Biochemist: The target is a pyridoxamine 5'-phosphate oxidase family protein: MTTTPMPVLEELSAAEALRLMAGVPVGRVVFTEGALPAIRPVHFVLDDGGIVFRIVGAQRLADGLHNTVVAFQTDEYQADRGDGWTVTATGHATRITDQDEIARLARQLPLPWSDRGHMFRIEPELVTGRRLTR

The starting nanobody, numbered sequentially like the target, is: QVQLVESGGGLVQAGGSLRLSCVVSGSVSNIIFMGWYRQAPGKQRELVAAITGRGLALYVDSVKGRFTISKDNAKKTVYLQMNSLKPEDTADYFCNLLGRRGPLADVWGQGTQVTVSS

A model of the two together, with the target as the first chain:
Amino acid sequence: MTTTPMPVLEELSAAEALRLMAGVPVGRVVFTEGALPAIRPVHFVLDDGGIVFRIVGAQRLADGLHNTVVAFQTDEYQADRGDGWTVTATGHATRITDQDEIARLARQLPLPWSDRGHMFRIEPELVTGRRLTR
Amino acid sequence: QVQLVESGGGLVQAGGSLRLSCVVSGSVSNIIFMGWYRQAPGKQRELVAAITGRGLALYVDSVKGRFTISKDNAKKTVYLQMNSLKPEDTADYFCNLLGRRGPLADVWGQGTQVTVSS
């Protein structure tokens, strides 16, 4: 019955990207560790538009991540339908150390290990995304 | 319940300015962003500008340099300052809030009309 149309790749506005990001529980922190790129999947929540997550690691990891520029990526893709989206946020990561804030945010995170790891916030400075539709 | 009320629309000559206001009533504990969308007759609603709860302002290219989004947390109000208005800015302008009170809440205002005459 004719050829299947090629999928359309559309650039998302930053607000639509944030809307999509808010609907998924897992993303990837992309950072530099020992002069090499590193990627860690984490559960996260958006708190007033900031990205909050926990990352398990040595104190050296937390110290090296604090006050650095990182990327954070989320996506959702249906391979058998050939549609989905990806969102990347870039910004500074800072460690959350205030115990009242940690307690408040921990109740929001969908974690299997909710009381372990270092808690961080990424303040998005750039938010981009693309949607693939058929 | 959360409600959004826009004001500040009207008729203005090309090159003029308007300031839109959006007042939030009710409580929401986590505001991911608030934004302004617009819809011209026969067109789809489109984003104009957004501001996150932590203050990051985001703009579409067609309004950069002309429009400024800001917020006043004490008044629970988001503003859109529109300068150098053009006839193509003519539309209904809608305030939007994406937030959480547990589940996601996606709330829209009733709109305020902006008409820019040549």

All structures and binding outcomes here are computed predictions, not measurements.

True or false: the nanobody swap Arg54→Gln changes binding very little.

Structural biologist: False; predicted binding deteriorates sharply. In CDR2, Arg54 forms a salt bridge with target Glu123, lies against Asp48 and Arg121, and shares a backbone hydrogen bond with Asp48. With glutamine, no reliable pose emerges, suggesting that the salt bridge and long side chain outweigh any repulsion from Arg121. The starting design remains our reference.

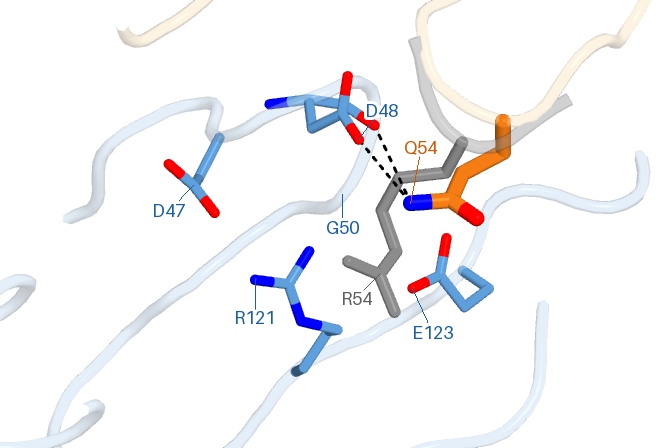
Arg54→Gln near target Asp48, Arg121 and Glu123, with the old side chain gray, the new one orange and target residues blue. Throughout, dashed lines are the polar contacts of just the one model drawn; the text follows the consensus of the predictions, so the two can differ.

Biochemist: With Phe33→Lys, Leu56→Phe and Leu58→Ile together, does binding go down?

Structural biologist: Yes, it is predicted to fall a long way. In the reference, Phe33 rests on the target's helical Ala15 and Leu18, Leu56 on its Pro124, and Leu58 on its Ala14. This design has no convincing placement. A charge on that nonpolar patch could be responsible, but the swaps aren't separated here.

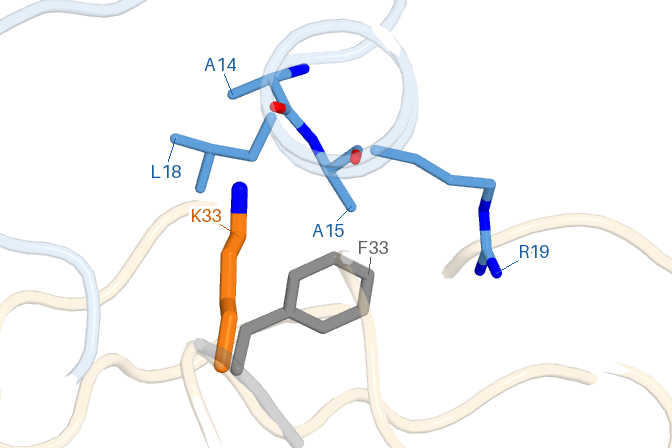
Phe33→Lys overlaid on the reference pose, with target Ala15, Leu18 and Arg19.

Biochemist: Is Arg101→Asp worth pursuing?

Structural biologist: Yes, it is predicted to bind better, and it becomes the reference. Neither residue at this CDR3 position keeps a steady contact with the target, and framework Tyr37 loses its hydrogen bond to target Glu16. The contacts don't explain the gain.

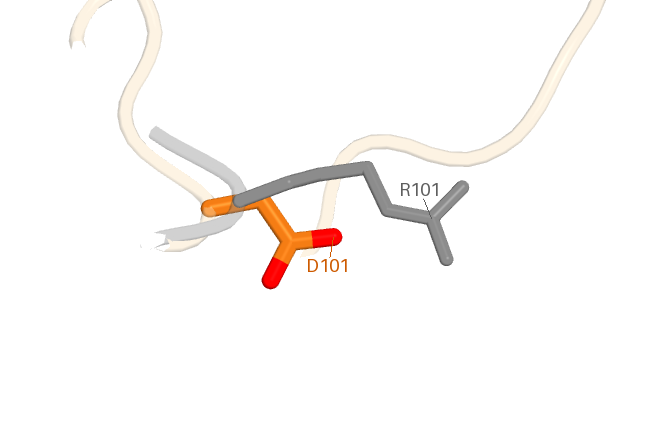
Arg101→Asp, with no target residue close enough to draw.

Biochemist: Which direction does binding move with Asp106→Lys?

Structural biologist: Steeply downward, in the prediction. Asp106 in CDR3 makes a salt bridge with Arg19 on the target's helix. Lysine would put two positive charges together, which probably explains why this design finds no dependable pose.

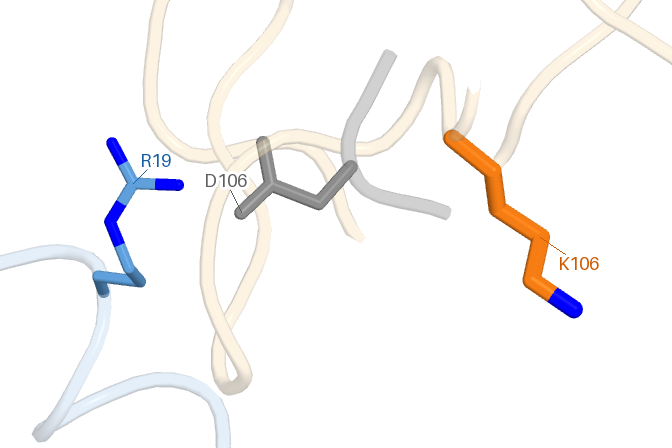
Asp106→Lys overlaid on the reference pose, with target Arg19.

Biochemist: True or false: Ile32→Leu makes little difference against the reference.

Structural biologist: False; computed binding is far worse. Both side chains sit against Leu46 on a target strand, so the contacts offer no clear cause. Perhaps CDR1 depends on isoleucine's particular shape, which branches closer to the backbone.

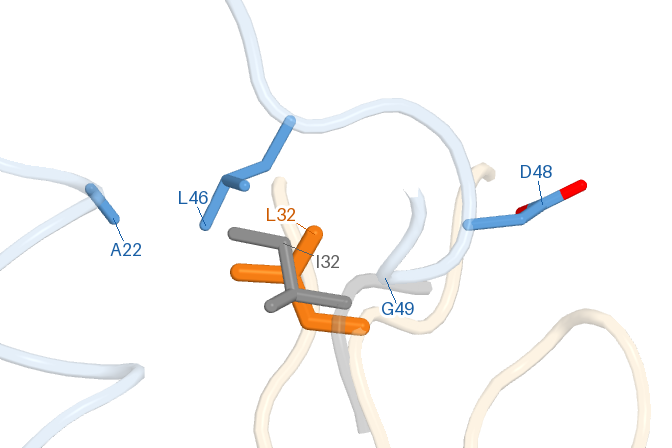
Ile32→Leu with target Ala22, Leu46 and Asp48.

Biochemist: Does binding drop after Ile32→Ala?

Structural biologist: Yes, the predicted drop is large. Alanine gives up the packing on target Leu46 and only grazes Asp48, and the pose shifts. Binder Thr52 picks up target Gly49, and binder Leu58 picks up Ala15 and Leu18, but CDR1 loses the hydrogen bonds from Asn30 to target Leu46 and Asp48, and from Ile31 to Asp48. Isoleucine seems to position its neighbors.

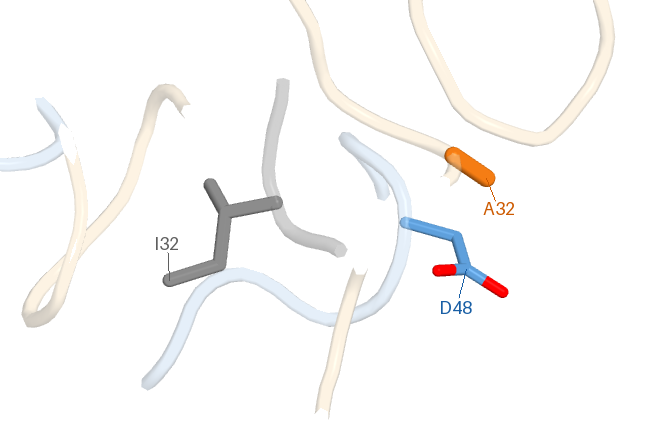
Ile32→Ala near target Asp48, with the reference binder overlaid on this design's pose.

Biochemist: Is the Leu56→Ile design worth keeping?

Structural biologist: Yes, modelled binding improves, making this the reference, with Asp101 retained. Leucine in the previous reference and isoleucine here both lie against target Glu123, Pro124 and Glu125. The different branching may fit that surface better, though the unchanged partners can't establish it.

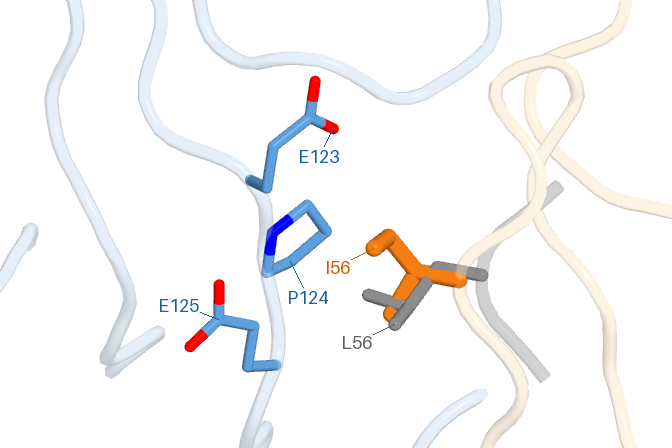
Leu56→Ile with target Glu123, Pro124 and Glu125.

Biochemist: Where does binding go with Gly53→Lys, Arg54→Tyr and Leu58→Trp?

Structural biologist: Far downward, by prediction, with no trustworthy pose. In the reference, Gly53 and Arg54 both hydrogen-bond to the backbone of target Asp48, while Leu58 meets the target's Ala14. Lysine may crowd that close backbone approach, tyrosine cannot form the salt bridge to target Glu123, and tryptophan adds bulk. Any of them could contribute.

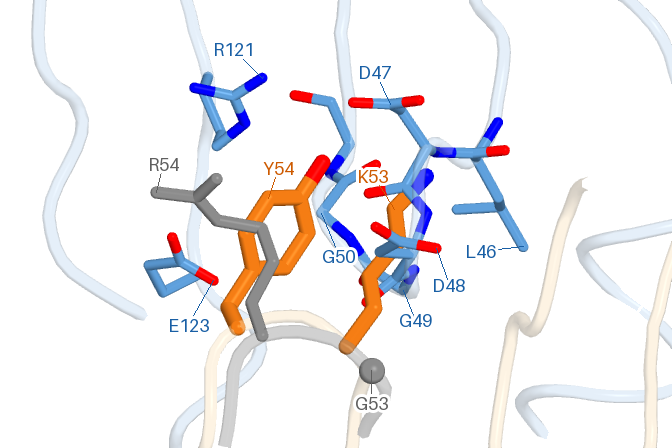
Arg54→Tyr and Gly53→Lys overlaid on the reference pose, with target Asp48, Arg121 and Glu123.

Biochemist: True or false: Thr52→Leu leaves binding much as it is.

Structural biologist: False; predicted binding weakens greatly. Thr52 in CDR2 just brushes target Leu18, Asp48, Gly49 and Pro124, whereas leucine presses against the latter two. Binder Phe33 gains contact with target Arg19, but binder Leu58 leaves Ala14. The larger side chain may disturb the surrounding fit.

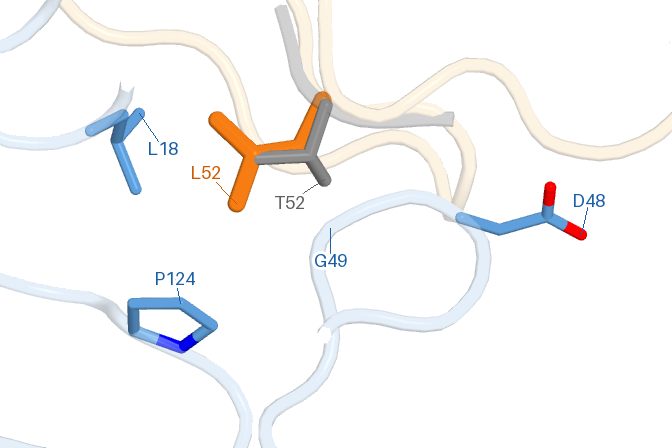
Thr52→Leu with target Leu18, Asp48, Gly49 and Pro124.

Biochemist: Does Asn30→Ala lower binding?

Structural biologist: Yes, it is expected to bind far less well. Asn30 in CDR1 hydrogen-bonds to the target backbone at Leu46 and Asp48 and leans on Asp47. Alanine only skims Asp48, and binder Ile31 loses its backbone bond to that residue too. The asparagine amide appears to fasten this stretch of loop.

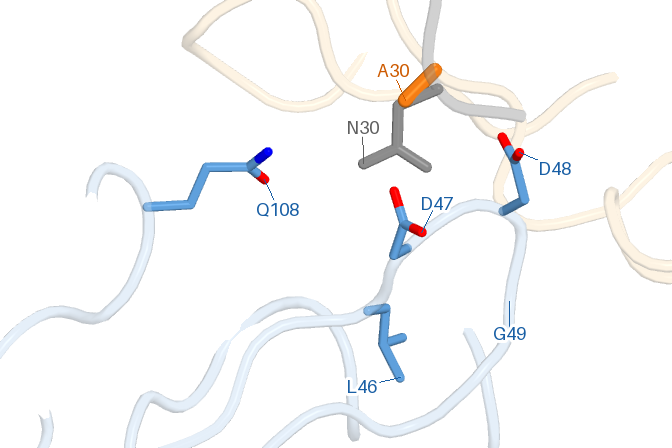
Asn30→Ala with target Leu46, Asp47 and Asp48.

Biochemist: Is a design with Ile31→Val, Leu58→Phe and Leu98→Phe worth pursuing?

Structural biologist: Yes, predicted binding is better, and all three swaps enter the reference. Val31 keeps the backbone bond to target Asp48. Phe58 retains target Ala14 and also reaches Val127, while Phe98 in CDR3 retains target Arg19 and adds Ala22. Binder Leu104 loses Ala22, and binder Phe33 gains Arg19. The rings plausibly cover more nonpolar surface, but no single swap can take the credit.

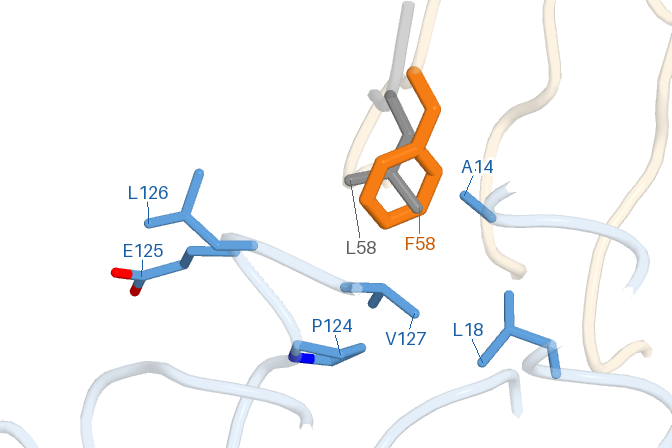
Leu58→Phe with target Ala14, Leu18 and Val127.

Biochemist: Which way does binding move with Gly53→Leu, Arg54→Pro and Phe98→Tyr?

Structural biologist: Downward, by a wide computed margin. Leu53 touches target Asp48 and Pro54 touches target Glu123, but both backbone hydrogen bonds and the salt bridge disappear. Tyr98 keeps target Arg19 without Ala22, and binder Thr52 gains Gly49. Proline has neither a charge nor a backbone NH, and I suspect the lost polar bonds matter, though the swaps' effects are entangled.

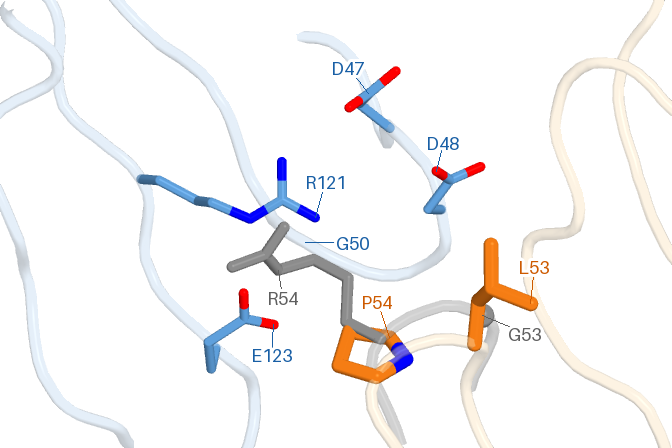
Arg54→Pro and Gly53→Leu with target Asp48, Arg121 and Glu123.

Biochemist: True or false: Asp106→Asn changes binding very little.

Structural biologist: True, as predicted here. The salt bridge with target Arg19 becomes a hydrogen bond. Taken with the lysine result, this suggests that a neutral polar partner suffices, while a positive one is poorly tolerated. The reference keeps aspartate.

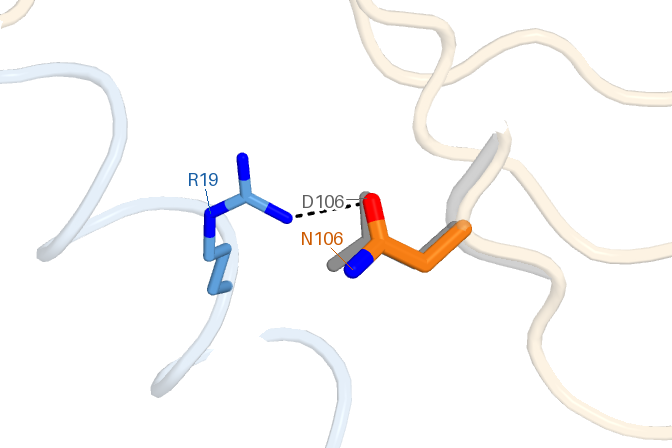
Asp106→Asn with target Arg19.

Biochemist: After Ser29→Ala, does binding go down?

Structural biologist: No, predicted binding stays about level. Either residue makes only glancing contact with target Asp48, so the hydroxyl at this CDR1 position seems dispensable. Serine stays in the reference.

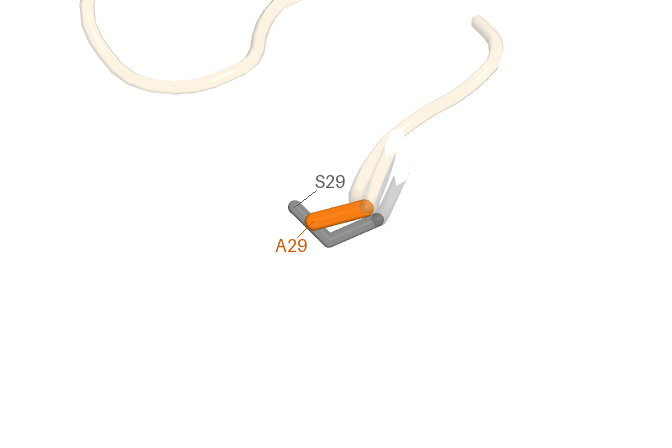
Ser29→Ala, with no target residue close enough to draw.

Biochemist: Is Phe33→Lys worth pursuing on its own?

Structural biologist: No, it is predicted to bind far worse. The reference's ring spans target Ala15, Leu18 and Arg19, and with lysine no credible pose is found. Lysine probably sacrifices nonpolar packing while bringing a positive charge near Arg19. This swap could therefore account for the earlier combination containing it, although that doesn't clear its companions.

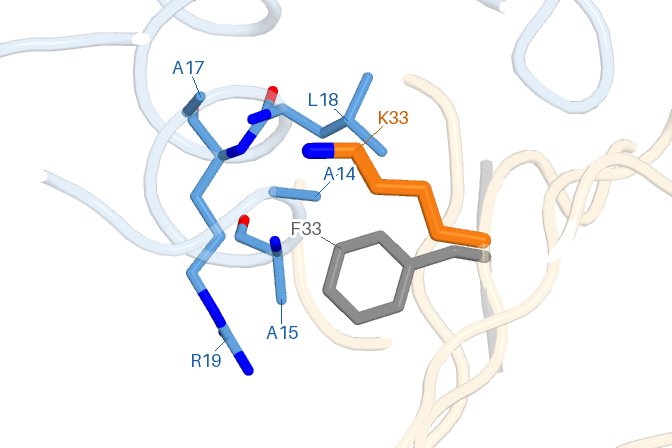
Phe33→Lys overlaid on the reference pose, with target Ala15, Leu18 and Arg19.

Biochemist: Which direction does binding take with Ser29→Pro?

Structural biologist: Neither; the prediction is essentially flat. Proline, like serine, scarcely reaches target Asp48, and the loop apparently accommodates its restricted backbone. The reference is unchanged.

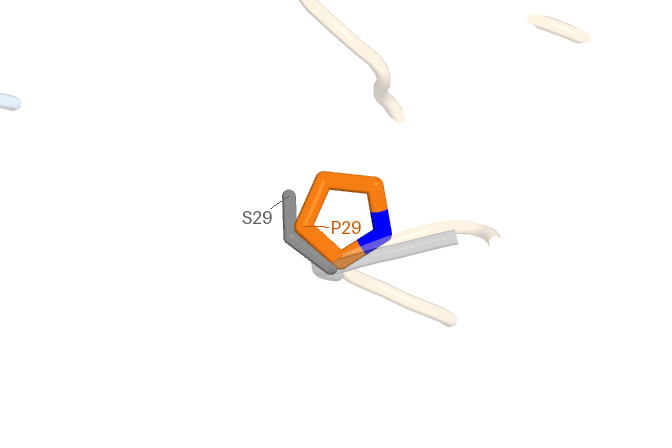
Ser29→Pro, with no target residue close enough to draw.

Biochemist: Which design is best overall?

Structural biologist: The one carrying Ile31→Val, Leu56→Ile, Leu58→Phe, Leu98→Phe and Arg101→Asp. It has a confidently modelled interface and is predicted to bind far better than the start: QVQLVESGGGLVQAGGSLRLSCVVSGSVSNVIFMGWYRQAPGKQRELVAAITGRGIAFYVDSVKGRFTISKDNAKKTVYLQMNSLKPEDTADYFCNLFGRDGPLADVWGQGTQVTVSS

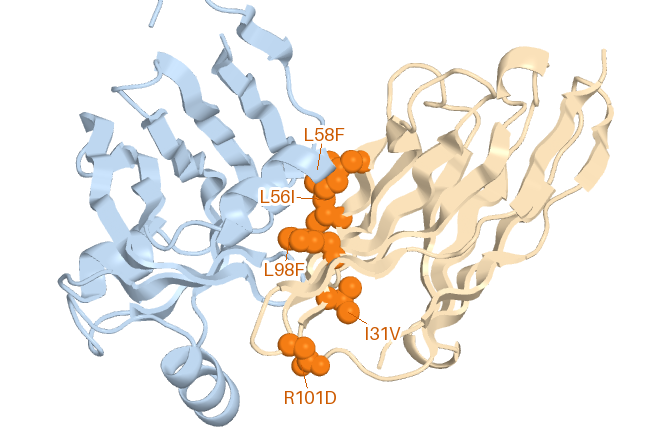
The whole final complex, with the target pale blue, the binder pale orange and side chains that differ from the start as orange spheres.

Biochemist: So what does this target want from a binder?

Structural biologist: The predictions favor a precise polar grip on the target's Leu46 to Asp48 stretch. The binder supplies it through the Asn30 amide and the backbones of Val31, Gly53 and Arg54, with Ile32 packing alongside and Arg54 pairing with target Glu123.

On the target's helix, they favor the binder's aromatic Phe33 and an acidic or neutral hydrogen-bonding residue at 106 for target Arg19. They also prefer isoleucine at binder position 56, phenylalanines at 58 and 98 as a set with Val31, and aspartate over arginine at 101, for no evident structural reason. Binder position 29 accepts serine, alanine or proline.

They disfavor lysine at binder positions 33 and 106, leucine at 52, alanine at 30, and replacing Arg54 or Ile32, even when Ile32 merely becomes leucine. Keeping Gly53 is prudent, although its replacements appear only alongside the loss of Arg54.